Designing a minibinder against a barstar domain

A binder at this site has to cover aromatic rings and small nonpolar side chains while also accommodating the acids and arginines around them. Burying nonpolar surface generally helps association, but taking water away from a charge is costly unless the charge finds a partner. The target is a barstar (barnase inhibitor) domain-containing protein from Actinomycetes.

Target sequence: MGGPDAAIAVCADIDGLFTDSPLSVRETTLLGCLPHPPLSRALDALAKGAGNPGGALHRRAIDAFLYSVDRNGVADRLVDSQLRASVTGVRPSVLAAGLVDVTLDSAISETMPSSARTIWDLWHAGGPTESGLWAGCDRELRHHWLGAALAHHRADVRDKPAGRTYELDGRHITDVEGFYCAIGEAVNGPGGYFGWNGAALHACVTGRWGAEWPFRLIWRDAEVARTHLVAGAGPGGPATFDEILQWLAEDQIEVELR

Starting minibinder, 92 residues: MSSKFREKAIKELQRLIPVLDLDYGEDKLKSFKKINWDDLEDVIFYFLHVIHDAKYKLRKKLENGDFDNAEKLFKSIVKLKNILQKLQEERK

Structure prediction before any mutation:
Amino acid sequence: MGGPDAAIAVCADIDGLFTDSPLSVRETTLLGCLPHPPLSRALDALAKGAGNPGGALHRRAIDAFLYSVDRNGVADRLVDSQLRASVTGVRPSVLAAGLVDVTLDSAISETMPSSARTIWDLWHAGGPTESGLWAGCDRELRHHWLGAALAHHRADVRDKPAGRTYELDGRHITDVEGFYCAIGEAVNGPGGYFGWNGAALHACVTGRWGAEWPFRLIWRDAEVARTHLVAGAGPGGPATFDEILQWLAEDQIEVELR
Amino acid sequence: MSSKFREKAIKELQRLIPVLDLDYGEDKLKSFKKINWDDLEDVIFYFLHVIHDAKYKLRKKLENGDFDNAEKLFKSIVKLKNILQKLQEERK
Repeated sequence: MGGPDAAIAVCADIDGLFTDSPLSVRETTLLGCLPHPPLSRALDALAKGAGNPGGALHRRAIDAFLYSVDRNGVADRLVDSQLRASVTGVRPSVLAAGLVDVTLDSAISETMPSSARTIWDLWHAGGPTESGLWAGCDRELRHHWLGAALAHHRADVRDKPAGRTYELDGRHITDVEGFYCAIGEAVNGPGGYFGWNGAALHACVTGRWGAEWPFRLIWRDAEVARTHLVAGAGPGGPATFDEILQWLAEDQIEVELR
Repeated sequence: MSSKFREKAIKELQRLIPVLDLDYGEDKLKSFKKINWDDLEDVIFYFLHVIHDAKYKLRKKLENGDFDNAEKLFKSIVKLKNILQKLQEERK
């Protein structure tokens, strides 16, 4: 369990994860960190290297994946960005006494737009309390909504029993991302997750993702999706309305369109 | 380069099915066939889903004291995350 993949720190925030800045100018600061041994070793190497021109060697380096920790301390992470960087500075944290802020010489490999922070802050505050909050998001931001929904899915909750009917609110399904946002909430409630593409949907139907098969969908306002999710992108484009219906039929999910 | 790497990613995921407990019986190939491997985002989404599921299973193995299988699963998650990182780098 040790080695380069072990946790290096717990931080309150990461400056540079939610950014609209071009990749070439992005920097990363770990805010409010409680360091674990790998980061402590890098900080020690930085301190020992002060005043030594060649001292910023690999010993200041960290190599880690990023995890999001909910308010219950459960580490679930969607952003599978890697942070391979050298520590370039450390200071007492602006967020809390006893913690440190750590500056790094590299950008996170996978960042999110600044507008996505609001989504992740929603889950940090306890999660969505009503369905449909994703409806105001554009397609790109719905993608990040799905990422947050997946990351916070409670896999330890038992599936609802077979034979149920779930109501899919189709009023805002104007893209494939909207379909997955809506079905996630139909099955699992506000902020729920039930797939992100056809393969993930198929996997969710097999169990442990909120609903025991068989189950039925009532797709309200299905005409919204029918008119917006149209063919024109070819085989490599976004799924169409008919393709989504085909995937549901292949998984033997009865769908009533309304 | 990217299409060859995606083929390697599929192969590695298939090899890890038993450790990841992705066994859907004979239907696991159907799940892979539903992935649009020409659409990089579709591939990335499926890896994210599989990794999330595997992390849950890892927590359960650790809670149950099944440390030998937890180690195998952890190593598999690291391999999948490394593949995912390379898929995300193709996105540029």

All structures and outcomes here are predicted by a model, and none is measured in an experiment. The binder's third helix lies across target Trp196, Ala200 and Trp209, with its second and fourth helices adding further contacts. Each candidate is made from, and compared with, the best design so far, called the baseline.

Candidate 1 is D53L+Q88Y. Binder Asp53, in helix 3, forms a salt bridge with target Arg208 and rests on Trp209, while Gln88, in helix 4, touches target Glu110. The pair is predicted to be strongly deleterious, and the model cannot place the binder reliably. Leucine cannot pair with arginine as aspartate does, a plausible cost, although the bulky tyrosine may contribute.

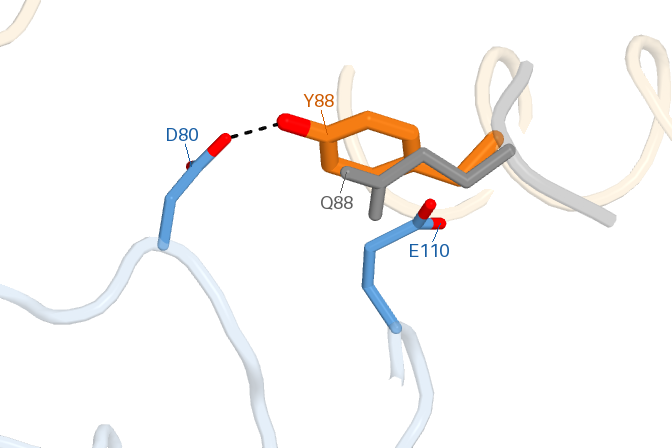
Q88Y near target Asp80 and Glu110, with the old side chain gray, the new one orange and target residues blue. Dashes in these pictures mark polar contacts in a single prediction; the description keeps to bonds found in a majority of the models.

Candidate 2 is L48M+Q88N. Binder Leu48, in helix 3, lies against target Asp80 and Trp196, and Gln88 against target Glu110. The calculation heavily disfavors the candidate and leaves its pose uncertain. Flexible methionine may fit the tryptophan less well, or the shorter asparagine may fail to reach the glutamate.

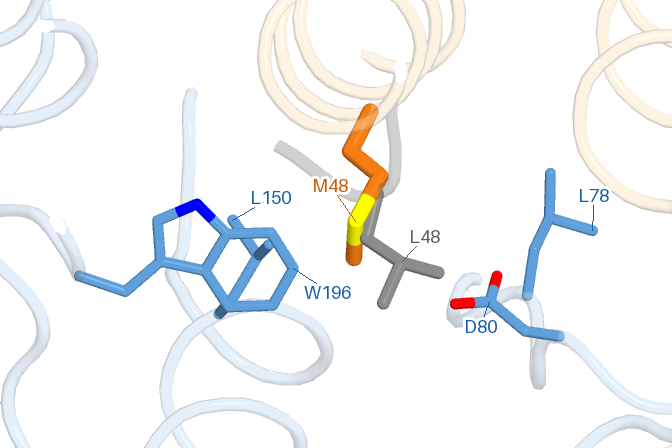
L48M among target Leu78, Asp80, Leu150 and Trp196.

Candidate 3, R59S, changes a helix 3 arginine that has no consistent contact with the target. It is expected to hurt greatly. No dependable pose emerges, and the contacts do not explain the loss, though serine's weaker preference for helices could matter.

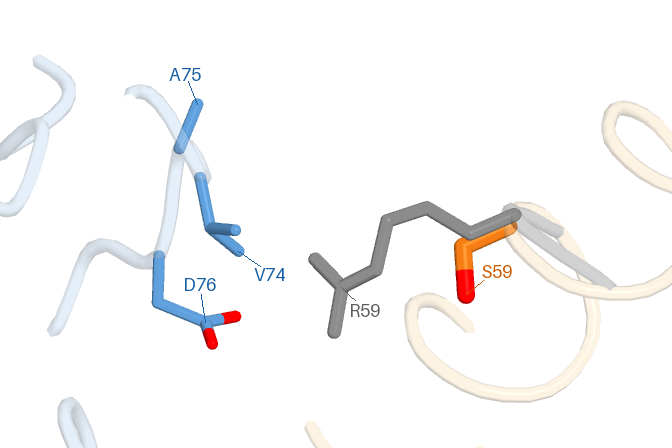
R59S overlaid on the baseline pose, near target Val74, Ala75 and Asp76.

Candidate 4 makes two mutations in helix 4, L84V+Q88L. Binder Leu84 has no regular target partner, whereas Gln88 meets target Glu110. By the model, this design is less likely to bind, and its placement is unclear. Valine may weaken the helix, and leucine may be a poor neighbor for an acid.

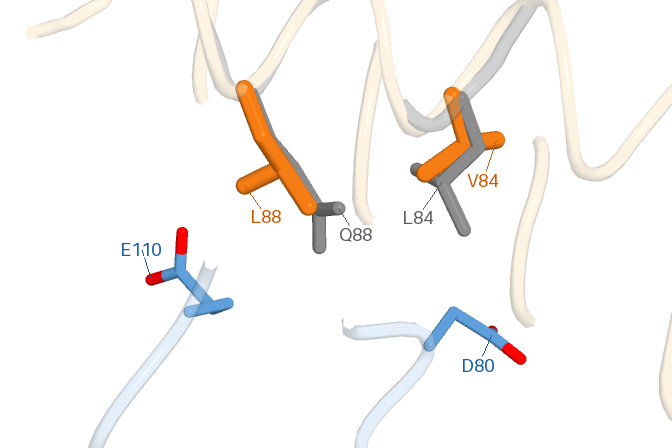
L84V+Q88L overlaid on the baseline pose, with target Asp80 and Glu110.

Candidate 5 is S31W+R91N. Binder Ser31, in helix 2, sits against target His202, and Arg91, in helix 4, pairs with target Glu110. The predicted effect is severely deleterious, with no trustworthy pose. Tryptophan may be too large for the serine's space, and asparagine gives up a charge pair.

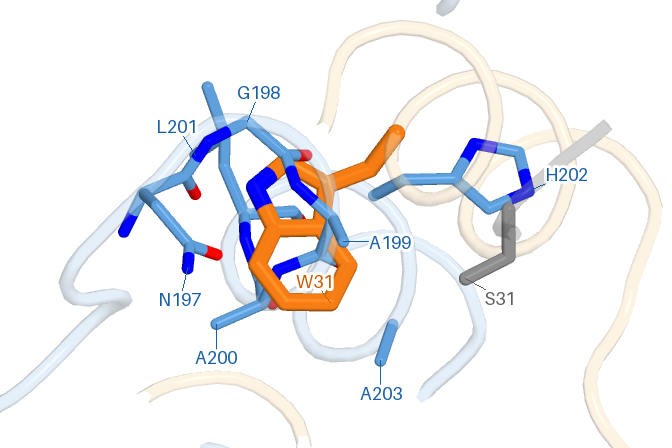
S31W overlaid on the baseline pose, beside target Asn197 through Ala203.

Candidate 6, S31M+Y56T+R91N, alters the same two positions plus Tyr56 in helix 3, which covers target Ala155, Asp156 and Arg208. It is strongly disfavored by the calculation. The new contacts are uncertain, but threonine probably cannot span what the ring covers. Any of the three mutations could be responsible.

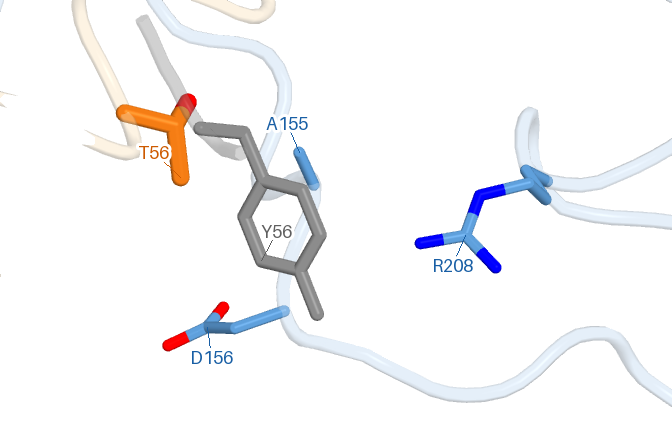
Y56T with target Ala155, Asp156 and Arg208.

Candidate 7, Y24F+Y56H, replaces two binder tyrosines: Tyr24, in a loop touching target Thr206, and Tyr56, on target Ala155, Asp156 and Arg208. The pair is expected to hurt, and no clear pose results. Both positions keep a ring, so ring size or a lost hydroxyl may matter.

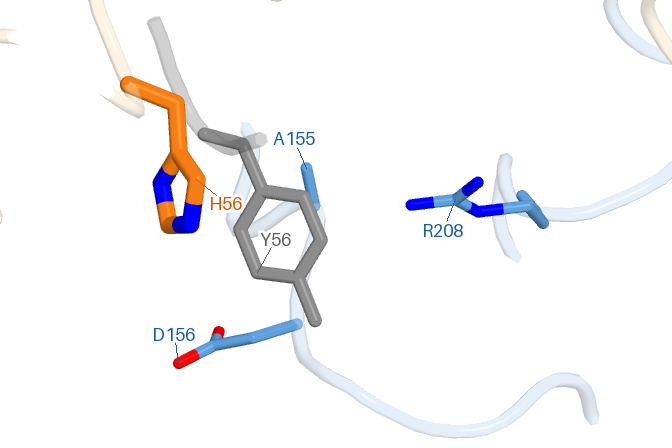
Y56H with target Ala155, Asp156 and Arg208.

Candidate 8 is H52E+R59L+L62T, all in helix 3. Binder His52 nestles among target Leu150, Ala151 and Trp209, Arg59 has no lasting partner, and Leu62 touches target Met1. The model finds binding far less likely and offers no reliable arrangement. Putting a carboxylate into nonpolar surroundings is a reasonable suspect, though it is not tested alone.

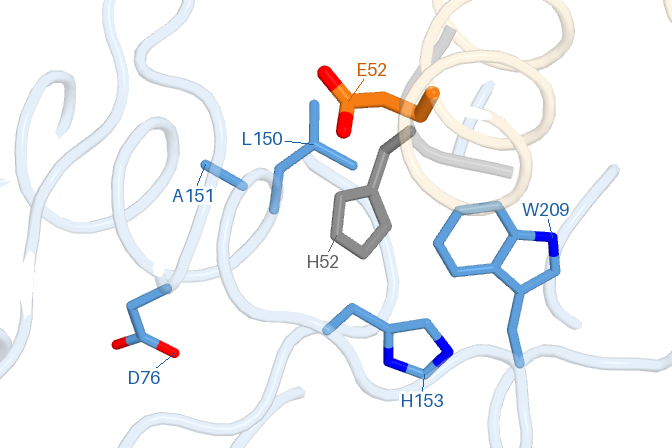
H52E near target Leu150, Ala151, His153 and Trp209.

Candidate 9, H52F+F74Y, changes that same histidine on target Leu150, Ala151 and Trp209, together with Phe74, a helix 4 residue without a stable target contact. It is predicted to be beneficial and becomes the baseline. Binder Phe52 contacts target Leu150, His153, Ala155 and Trp209, while Tyr74 only grazes target Gly3 and Pro4. A hydrophobic ring probably suits this largely nonpolar patch, although the two mutations share the credit.

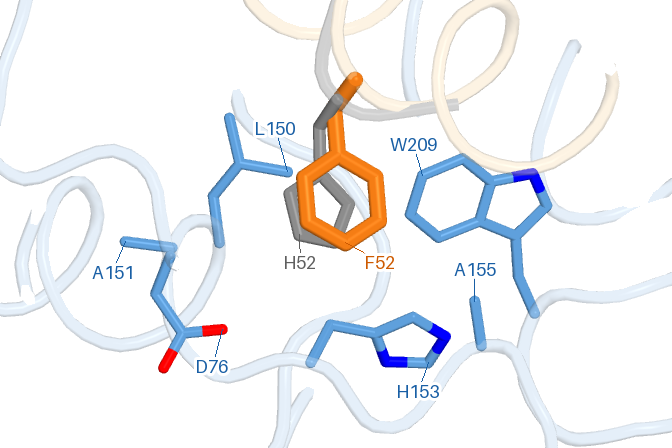
H52F among target Leu150, His153, Ala155 and Trp209.

Candidate 10 is I44L+K55R, both in helix 3. Binder Ile44 brushes target Asp80, and Lys55 hydrogen bonds to target Tyr67. The pair is expected to hurt badly, leaving the binding geometry unresolved. Arginine's broader tip may not reproduce the lysine's bond, but the contacts hardly account for so large a loss.

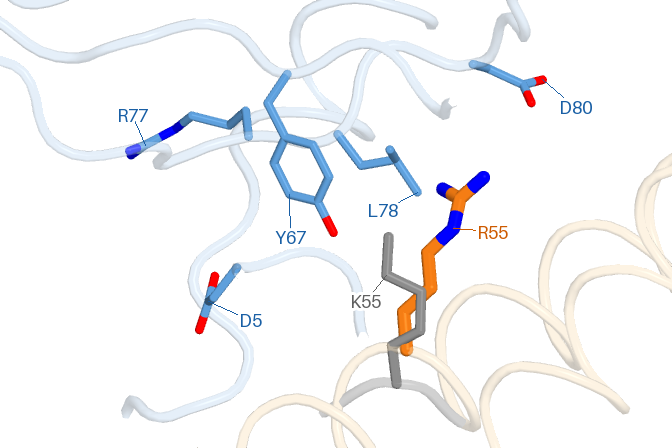
K55R near target Asp5, Tyr67 and Arg77.

Candidate 11 is K34R, in helix 2. Binder Lys34 lies along target Gly198, Ala199 and His202 and forms a salt bridge with Glu250. The calculation favors the mutation, which is carried forward. Arg34 pairs with both target Glu250 and Asp251, touches Gly198 and Trp247, and hydrogen bonds to the Trp247 backbone. The charge is unchanged, so the gain likely comes from the guanidinium group's ability to engage several acceptors at once.

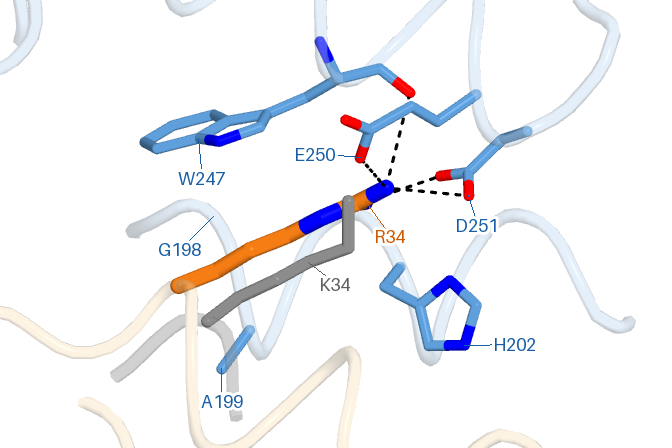
K34R with target Gly198, Trp247, Glu250 and Asp251.

Candidate 12 is K8E+F45N. Binder Lys8, in helix 1, has no persistent target contact, while Phe45, in helix 3, leans on target His143 and Trp196. By the model this design is more likely to bind, and both mutations join the baseline. Asn45 keeps only the tryptophan contact, and Glu8 gains none. The contacts leave this improvement unexplained.

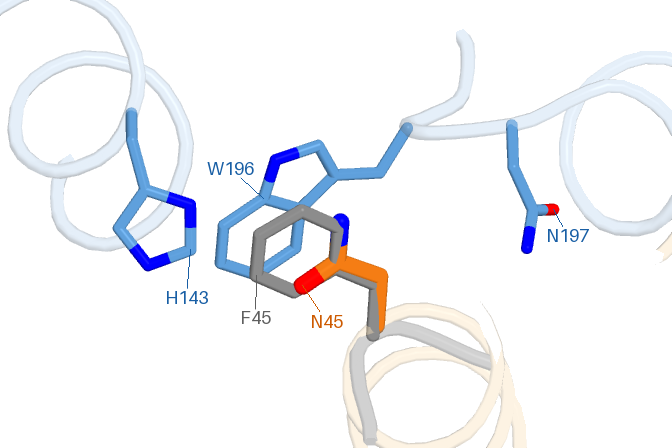
F45N beside target His143, Trp196 and Asn197.

Candidate 13 is Y46D+R91M. Binder Tyr46, in helix 3, covers target Ala199 and Ala200, and Arg91 now bridges to target Asp80 and Glu110. The pair is predicted to be highly deleterious. Asp46 trades the alanines for a hydrogen bond to target Asn197, and Met91 finds no regular partner. Binder Arg34 gains contact with target Ala199, but Asp42 loses packing and a backbone bond with target Asn197, and Asn36 loses its bond to target Gly237. Uncovering the alanines and removing the salt bridges may both contribute.

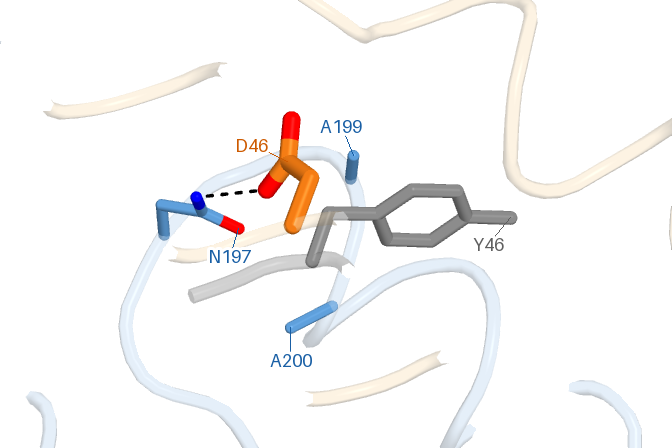
Y46D with target Asn197, Ala199 and Ala200.

Candidate 14 is E41L+L48K+Q85F. In helix 3, binder Glu41 sits near the like charge of target Asp80, and Leu48 touches target Asp80 and Trp196. In helix 4, Gln85 contacts target Gln82 and hydrogen bonds to Arg84. The combination is expected to help, and all three mutations are kept.

Leu41 now rests on target His143, and Phe85 spreads over target Gln82, Arg84 and Ser109. Lys48 retains the leucine's contacts and pairs with target Glu110, which binder Arg91 releases. Binder Asn45, Lys81 and Asn82 gain hydrogen bonds, while Lys92 loses one. Better charge matching is a likely contributor, since one acid leaves an acidic area and lysine supplies both a nonpolar stem and a positive tip.

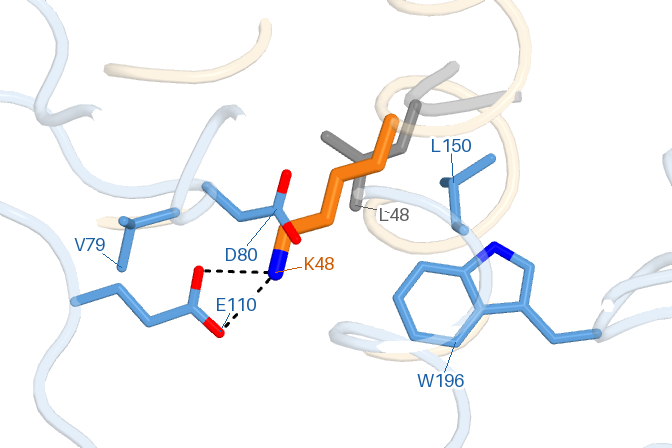
L48K among target Asp80, Glu110 and Trp196.

Candidate 15 is Y46F+K55E. Binder Tyr46 lies on target Ala199 and Ala200, while Lys55 pairs with target Asp5 and hydrogen bonds to Tyr67. The outcome is predicted to be about neutral, so the baseline stays. Phe46 still covers the alanines, and Glu55 keeps the hydrogen bond but loses the salt bridge. Binder Phe52 leaves target Ala155. New backbone-mediated hydrogen bonds from binder Asp23, Lys30 and Ser31 may offset these losses.

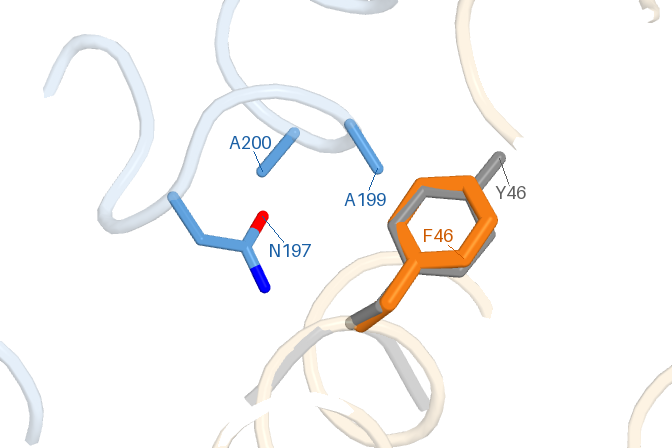
Y46F with target Asn197, Ala199 and Ala200.

Candidate 16, K4E+Y46F, combines the same change over target Ala199 and Ala200 with one at Lys4, a helix 1 residue lacking a regular target partner. It is favored by the calculation and becomes the baseline. Phe46 holds both alanines, Glu4 makes no lasting contact, and Phe52 again leaves target Ala155. Binder Asp21 gains a backbone hydrogen bond to target Thr206 and a salt bridge with Arg208, and binder Asp23 bonds to target His202. The tyrosine hydroxyl appears dispensable, but the difference from candidate 15 could reflect either keeping Lys55 or adding Glu4.

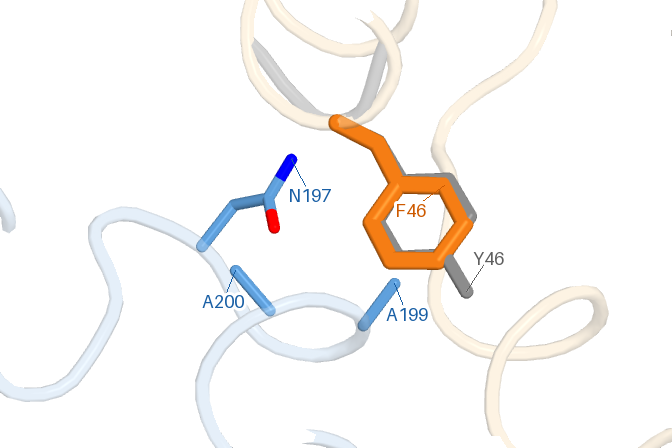
Y46F beside target Asn197, Ala199 and Ala200.

The best design overall is candidate 16, which carries K4E+K8E+K34R+E41L+F45N+Y46F+L48K+H52F+F74Y+Q85F. By the model it is far more likely to bind than the starting design, and its interface is predicted with confidence.

Final sequence: MSSEFREEAIKELQRLIPVLDLDYGEDKLKSFKRINWDDLLDVINFFKHVIFDAKYKLRKKLENGDFDNAEKLYKSIVKLKNILFKLQEERK

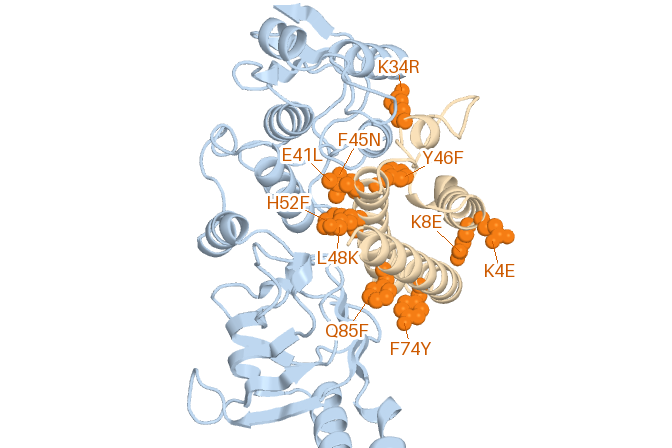
The final complex, with the target pale blue, the binder pale orange and side chains that differ from the start as orange spheres.

The predictions favor an interface built on binder helix 3, with hydrophobic rings at position 46, over target Ala199 and Ala200, and position 52, against target Leu150 and Trp209. Around them the binder retains Asp53 for target Arg208, Tyr56 for target Ala155 and Asp156, and the never-varied Asp42 and His49 for hydrogen bonds to target Asn197 and Tyr193. In helix 2, arginine at position 34, facing target Glu250 and Asp251, is the only gain traced to a single mutation. Leucine at 41, lysine at 48 and phenylalanine at 85 are favored as a group.

The calculation disfavors serine at binder position 59. It also disfavors designs that put acids at 46 or 52, enlarge Ser31, or replace Asp53, Tyr56 or Gln88, though those warnings all come from combined mutations. Overall, it prefers rings over this target's alanine- and leucine-lined patches and complementary charges at the acids and arginine around them.